# Side-chain changes in a nanobody against a Dyadobacter DUF7683 protein

The starting design is a 113-residue nanobody (VHH) modelled against a DUF7683 domain-containing protein from Dyadobacter, or possibly one domain of it. All structures and outcomes here are computed, and none has been confirmed by experiment.

Target: MKIKRVIFVYDKTNEDLIDEILIDISIESLKSIFTPYEDDPNLIMSYDITEEQTSQLQLFKSIDFDFLNNIYQMECYQE

Starting design: EVQLVESGGGVVQPGGSLRLSCVASRIKLSRRSMAWYRQTPGNQRDWLATIYGGGHVIYADSVKGRFTVSRDNAKNTVYLQMNSLRPEDTALYYCRDGRYGYWGQGTLVTVSS

Co-folded model of the target and the binder:
Amino acid sequence: MKIKRVIFVYDKTNEDLIDEILIDISIESLKSIFTPYEDDPNLIMSYDITEEQTSQLQLFKSIDFDFLNNIYQMECYQE
Amino acid sequence: EVQLVESGGGVVQPGGSLRLSCVASRIKLSRRSMAWYRQTPGNQRDWLATIYGGGHVIYADSVKGRFTVSRDNAKNTVYLQMNSLRPEDTALYYCRDGRYGYWGQGTLVTVSS
């Protein structure tokens, strides 16, 4: 299975997907940033990005987070 | 309390199709990932697919091209359309919410002649 890690940006008010940010990050690095849910060792589910993850994620890509207006989630695409 | 209820399982012949449903209560599925798993006796649950809040889906290689996942947020429901079923697809099928790890009780699919 080939997957890409993508940060999905949703408008907080209307829940529309407004941006997709491809991020080149290994599963080892993801596990250092997010705690895997039970039965999701490969982080295939959706994970919320809050302020506590931002400094580590920005090592991999420069992102201007706006938590007042947006919700950010780490998700996957399949090629 | 949160409940996930799978339905739609049954007995079908090889090559047949079934559509499973997973209805959630006490949680809203919009913007949440949901997953389908299956389990045979004596084995761990196998991940099959994840559908994300925006509707896109990723699939395990074993089911890609045969299974399709969709969601209907108005009904708080996720579906698993299973086509070209094989005897090795015989299993108890579960849905799982992506954030809290709630599971349903499962719905049994039996594929046999």
């Amino acid at each position: 299975m080939k997957i890409k890690r993508v940060i999905f940006v949703y408008d907080k008010t209307n829940e529309d997907l407004i941006d997709e940010i491809l991020i080149d990050i290994s599963i080892e690095s993801l596990k250092s940033i997010f705690t895997p849910y039970e039965d999701d060792p490969n982080l295939i589910m959706s994970y919320d990005i809050t302020e506590e993850q931002t400094s580590q994620l920005q090592l991999f890509k420069s992102i201007d987070f706006d938590f007042l207006n947006n919700i950010y989630q780490m998700e996957c695409y399949q090629e | 309390e949160v409940q996930l209820v799978e339905s739609g399982g049954g007995v079908v012949q090889p090559g047949g199709s079934l559509r499973l449903s997973c209805v959630a209560s006490r949680i809203k599925l919009s913007r949440r990932s949901m997953a389908w798993y299956r389990q045979t006796p004596g084995n761990q649950r196998d991940w099959l697919a994840t559908i994300y809040g925006g509707g896109h889906v990723i699939y395990a290689d074993s089911v890609k091209g045969r299974f399709t996942v969709s969601r209907d947020n108005a009904k708080n429901t996720v579906y698993l359309q299973m086509n070209s079923l094989r005897p090795e697809d015989t299993a108890l099928y579960y849905c799982r919410d992506g954030r809290y790890g709630y599971w349903g009780q499962g719905t049994l699919v039996t594929v046999s002649s």

Numbering is sequential along each chain and follows no antibody scheme. The binder's CDR1 reaches target Y10, E15, M45 and S46, while CDR2 lies along the target strand from E75 to Q78. CDR3 meets target E38 and D48, and framework residues touch target M1, D39, I44 and Q78. Every change is to the binder, and each mutant is built on and compared with the incumbent, the best design so far.

## 1. A35Y/H56Q

A35Y/H56Q is predicted to bind far worse. In the incumbent, A35 of CDR1 rests against target M45, and H56 of CDR2 touches target F8 and Y77 and hydrogen-bonds to the C76 backbone. The mutant cannot be placed reliably. Tyrosine may crowd M45, but the two changes are not separated.

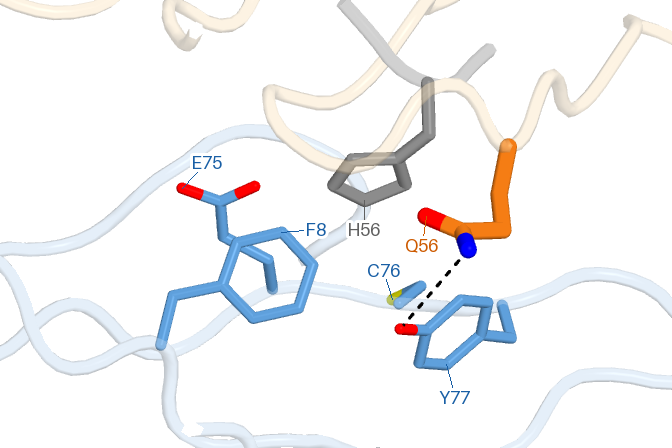
H56Q beside target F8, E75, C76 and Y77, with the old side chain gray, the new one orange and target residues blue, as in all close-ups. Here and below, any dashes link polar atoms that lie close in one sampled model; the text goes by what most predictions agree on, which may be fewer bonds.

## 2. S30K/R32H/R99Y

S30K/R32H/R99Y comes out ahead in the prediction and becomes the incumbent. In CDR1, S30 hydrogen-bonds to target E15, whereas the longer, positive K30 lies against E15, bonds to the N14 backbone and forms a salt bridge with D16. Position 32 has no stable contact before or after. In CDR3, Y99 replaces a salt bridge to target D48 with a hydrogen bond and close contact, and binder R31 now pairs with D48. Lysine plausibly suits the acidic loop, though the credit belongs to the set.

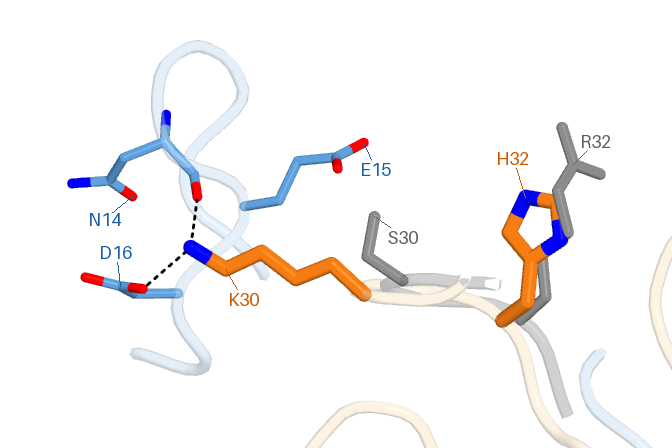
S30K and R32H with target N14, E15 and D16.

## 3. S33A/Y52N

S33A/Y52N is predicted to bind better, and both changes are carried forward. A33 in CDR1 gives up serine's side-chain hydrogen bonds to target S46, instead nestling against M45 and S46 and bonding to S46 through its own backbone. In CDR2, Y52 spans target I44, M45, E75 and C76, while the smaller N52 touches F8 and bonds to the C76 backbone.

Binder G98 gains a backbone-to-backbone hydrogen bond with target S46, and binder R31 loses D48 but bonds to Q73. Smaller side chains may let the two backbones approach more closely.

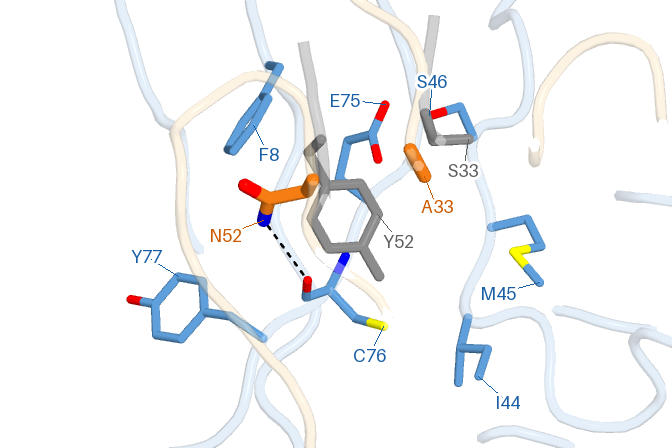
Y52N and S33A among target F8, I44, M45, S46, E75, C76 and Y77.

## 4. I58V/G98V

I58V/G98V is computed to be strongly unfavorable. Shortening I58 in CDR2 keeps target I44 and Q78 and adds M1, but gives up C76 and Y77. V98 in CDR3 presses against target Y37 and M45, and the backbone bonds from positions 98 and 33 to target S46 disappear. Either change could be responsible.

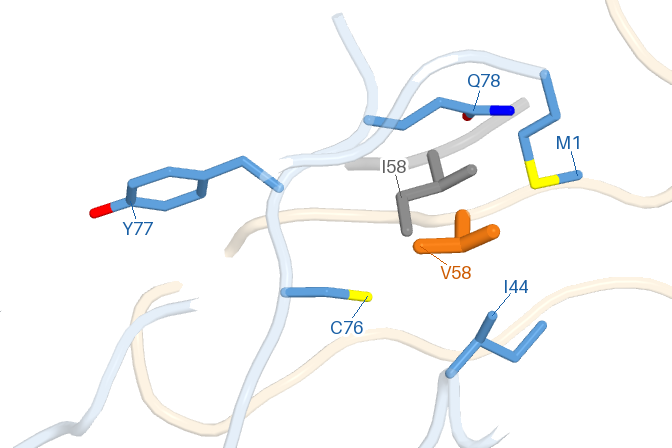
I58V with target M1, I44, C76, Y77 and Q78.

## 5. Y99G

Y99G falls far behind in the prediction. The tyrosine lies over target S46 and D48 and hydrogen-bonds to D48, while glycine offers only a backbone bond to target Y37. The links from binder G98 to S46 and from R31 to Q73 also vanish, suggesting that the ring steadies neighboring contacts.

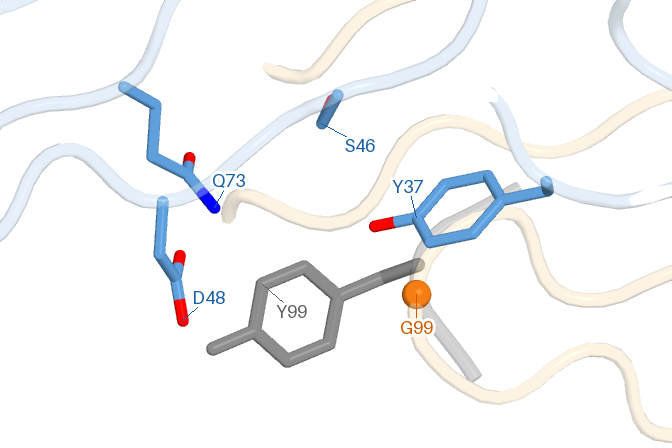
Y99G near target Y37, S46, D48 and Q73.

## 6. H56R/G98D

H56R/G98D is predicted to bind worse. R56 keeps histidine's contact with target Y77 and adds a salt bridge to E20. D98 preserves the backbone bond to target S46 but sets a carboxylate against hydrophobic M45, which binder A35 no longer touches. The cost of shielding that charge from water may outweigh the new bridge.

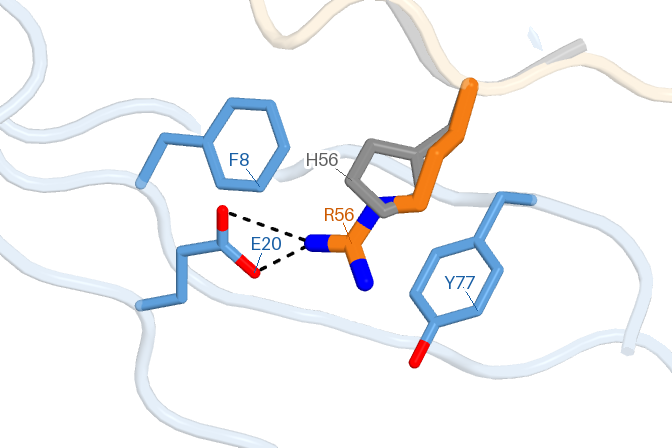
H56R, from the double mutant, with target F8, E20 and Y77.

## 7. H56R

H56R alone is computed to be favorable and joins the incumbent. Arginine again stays against target Y77 while reaching E20, and neighboring binder V57 gains a backbone-to-backbone bond with Q78. A long, positive side chain appears to suit this aromatic site with an acid beyond it. The comparison also assigns the previous mutant's deficit to G98D.

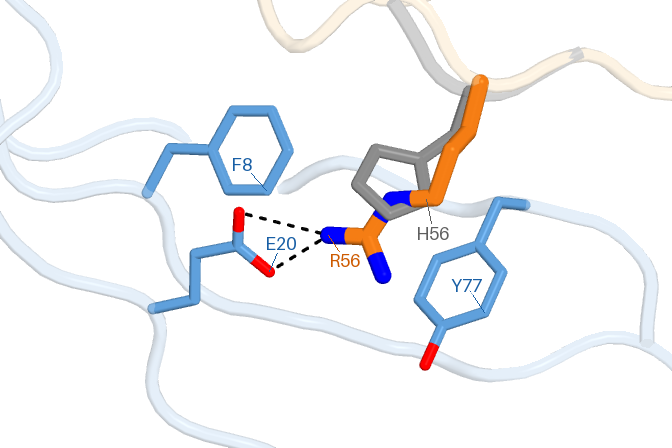
H56R alone with target F8, E20 and Y77.

## 8. A33S

Restoring serine with A33S comes out behind in the prediction. S33 keeps the contact with target M45 and the backbone bond to S46, and adds hydroxyl bonds to S46. Its snug fit against S46 is lost, as is binder I58's contact with target M1. The extra bonds may not repay stripping water from the hydroxyl, although the contacts do not settle this.

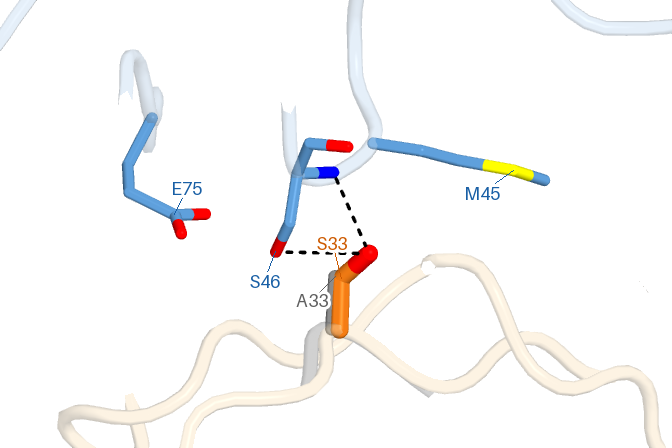
A33S beside target M45, S46 and E75.

## 9. R56I/R96Y/G98Y

R56I/R96Y/G98Y is predicted to bind much worse, with no dependable binding geometry. The changes remove the charge that pairs R56 with target E20 and the one that pairs R96, in CDR3, with D39. They also put a ring where G98 meets the target S46 backbone. Their individual costs are unknown.

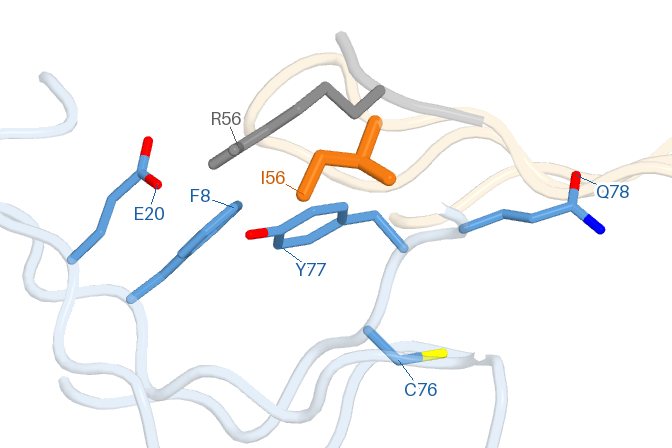
R56I laid onto the incumbent's pose, with target F8, E20, C76, Y77 and Q78.

## 10. K30L/A33I/Y99S

The prediction puts K30L/A33I/Y99S far behind and yields no trustworthy pose. Leucine cannot replace lysine's salt bridge to target D16, isoleucine adds bulk beside M45 and S46, and serine lacks the ring that covers S46 and D48. Any of these could contribute.

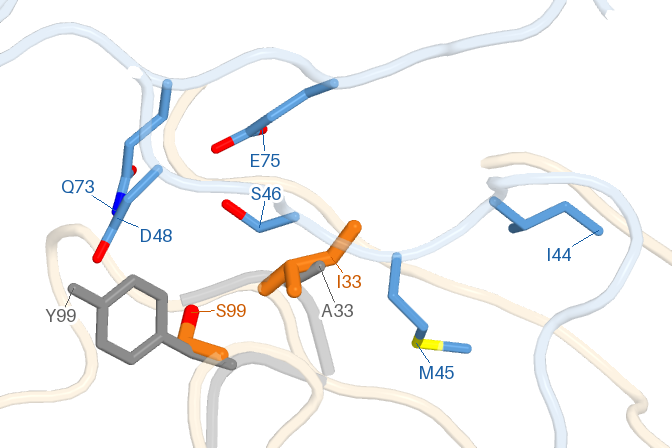
A33I and Y99S with target I44, M45, S46, D48, Q73 and E75.

## 11. T50Q/N52D/Y99R

T50Q/N52D/Y99R is computed to be highly unfavorable, and its placement is uncertain. In the incumbent, T50 of CDR2 touches target I44, N52 bonds to the C76 backbone, and Y99 covers D48. Aspartate lacks asparagine's hydrogen-bond donor and brings negative charge near target E75, one possible cause among these changes.

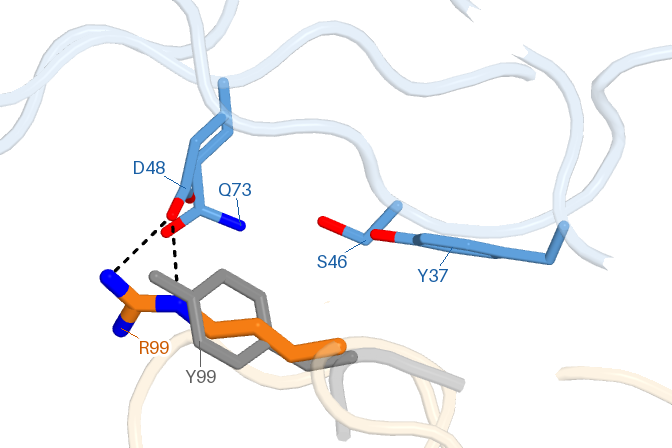
Y99R near target Y37, S46, D48 and Q73.

## 12. N52E

N52E is predicted to bind far worse. Glutamate touches target F8 and Y77 but loses the bond to the C76 backbone, and binder V57 loses its bond to Q78. This strand probably favors a compact, neutral donor over an acid.

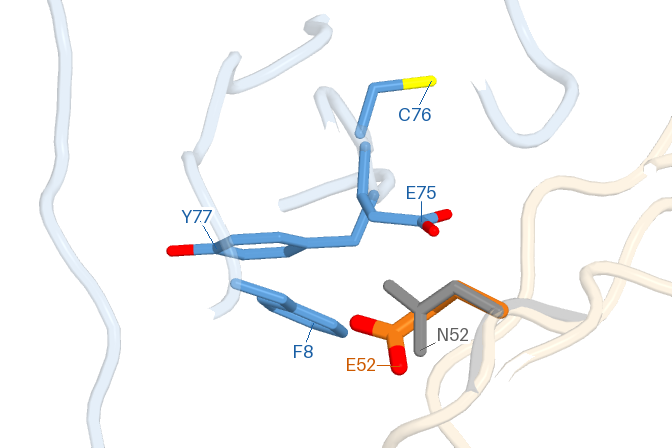
N52E with target F8, E75, C76 and Y77.

## 13. A35F

A35F comes out far behind in the prediction. Phenylalanine contacts target I44 as well as M45, yet binder A33 loses target S46, binder Y37 loses M45, and T50 loses I44. The ring seems to wedge the surfaces apart, which would also fit the earlier result with A35Y.

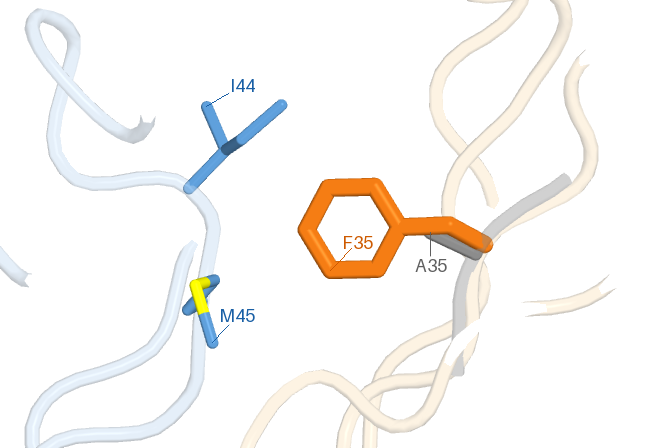
A35F against target I44 and M45.

## 14. A33Q/G53N/I58P

A33Q/G53N/I58P is computed to be strongly unfavorable, and the binder shifts position. Q33 trades target M45 and S46 for a bond to the I44 backbone. In CDR2, where G53 only grazes target F8 and Y10, N53 bonds to Y10 and touches L17. P58 retains only target Q78 from isoleucine's broad patch. Binder A35 and Y37 leave target M45 and W47 leaves I44, so the new contacts apparently cannot offset a disrupted hydrophobic center.

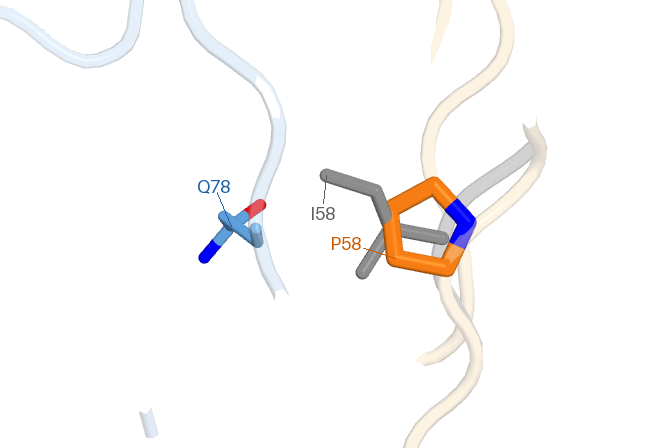
I58P and target Q78, with the old binder laid onto the new pose.

## 15. R56P/G98P

R56P/G98P is predicted to bind much worse. P56 touches target F8 and Y77 but forfeits the E20 salt bridge. P98, which has no backbone NH, meets target Y37 and M45 and loses the bond to S46, as does binder A33. Both prolines may contribute.

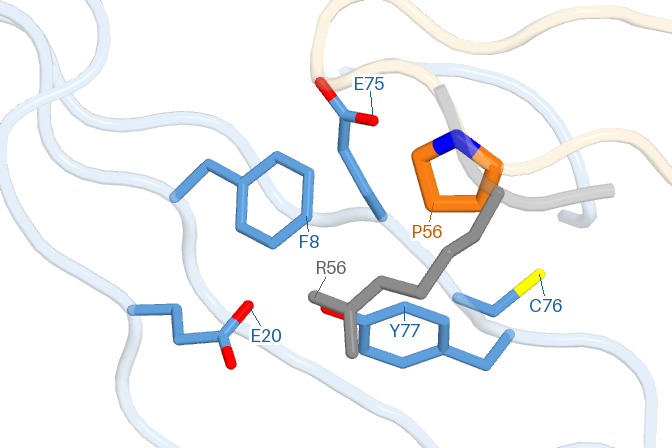
R56P among target F8, E20, E75, C76 and Y77.

## 16. G98V

G98V alone falls far behind in the prediction. Valine touches target M45 at the expense of the backbone bond to S46, while binder A33 loses M45 and R31 loses Q73. Even a modest side chain appears to crowd this site, and it could account for the deficit of I58V/G98V.

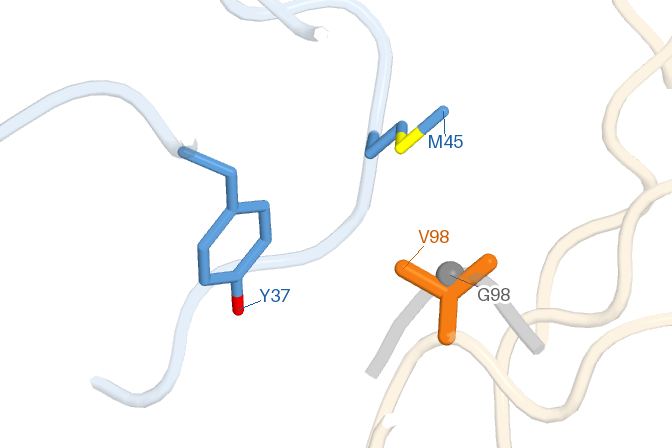
G98V beside target Y37 and M45.

## 17. R96H/G98R

R96H/G98R is computed to be very unfavorable. H96 makes no lasting contact, whereas R96 bonds to the target E38 backbone and pairs with D39. R98 takes over D39 and touches M45, but the S46 backbone bond is gone. Binder A33 and R31 lose the same partners as with G98V, again suggesting crowding, though R96H may add to the cost.

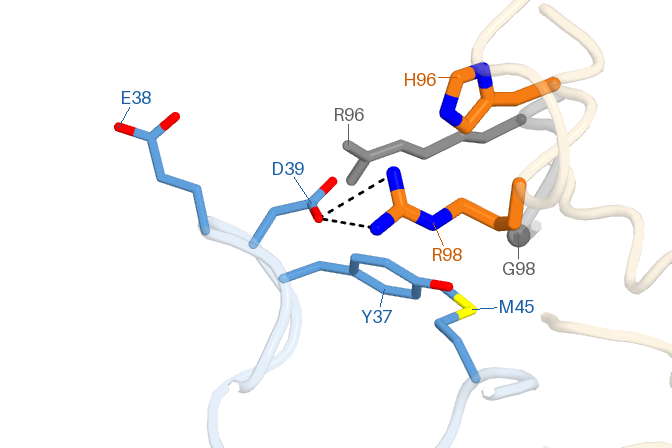
G98R and R96H with target Y37, E38, D39 and M45.

## What the predictions favor

The best design is mutant 7, which carries S30K/R32H/S33A/Y52N/H56R/R99Y. It has a confidently modelled interface and is predicted to bind far better than the start.

Final design: EVQLVESGGGVVQPGGSLRLSCVASRIKLKRHAMAWYRQTPGNQRDWLATINGGGRVIYADSVKGRFTVSRDNAKNTVYLQMNSLRPEDTALYYCRDGYYGYWGQGTLVTVSS

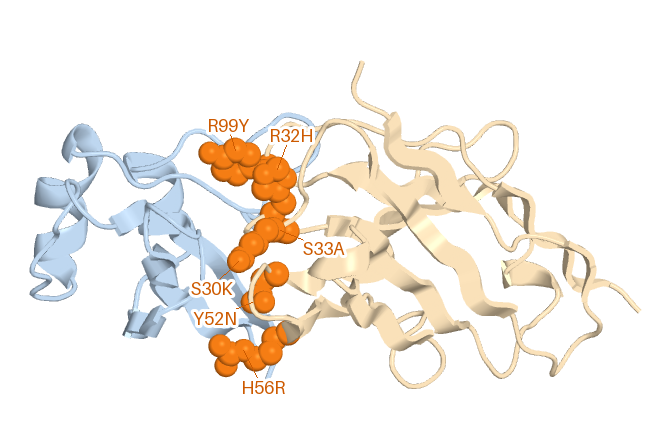
The final complex, with the target pale blue, the binder pale orange and side chains that differ from the start as orange spheres.

Around target I44, M45 and S46, the predictions favor small binder residues: alanine at 33 and 35, and glycine at 98. Binder Y37, W47, T50 and I58 complete the hydrophobic contact, and a tyrosine at 99 covers target S46 and D48. Along the target's C76 to Q78 strand, the favored arrangement is a neutral amide at binder position 52, with backbone bonds from V57 and Y59.

The target's acidic residues are best met by long, positive side chains: binder K30 with D16, R31 with E15, R56 with E20 and R96 with D39. Of these, only R56 is supported by a single change. The predictions disfavor aromatic bulk at binder position 35, serine or larger residues at 33, acids at 52, removal of the ring at 99, and every side chain tried at 98, even when these bring new contacts of their own.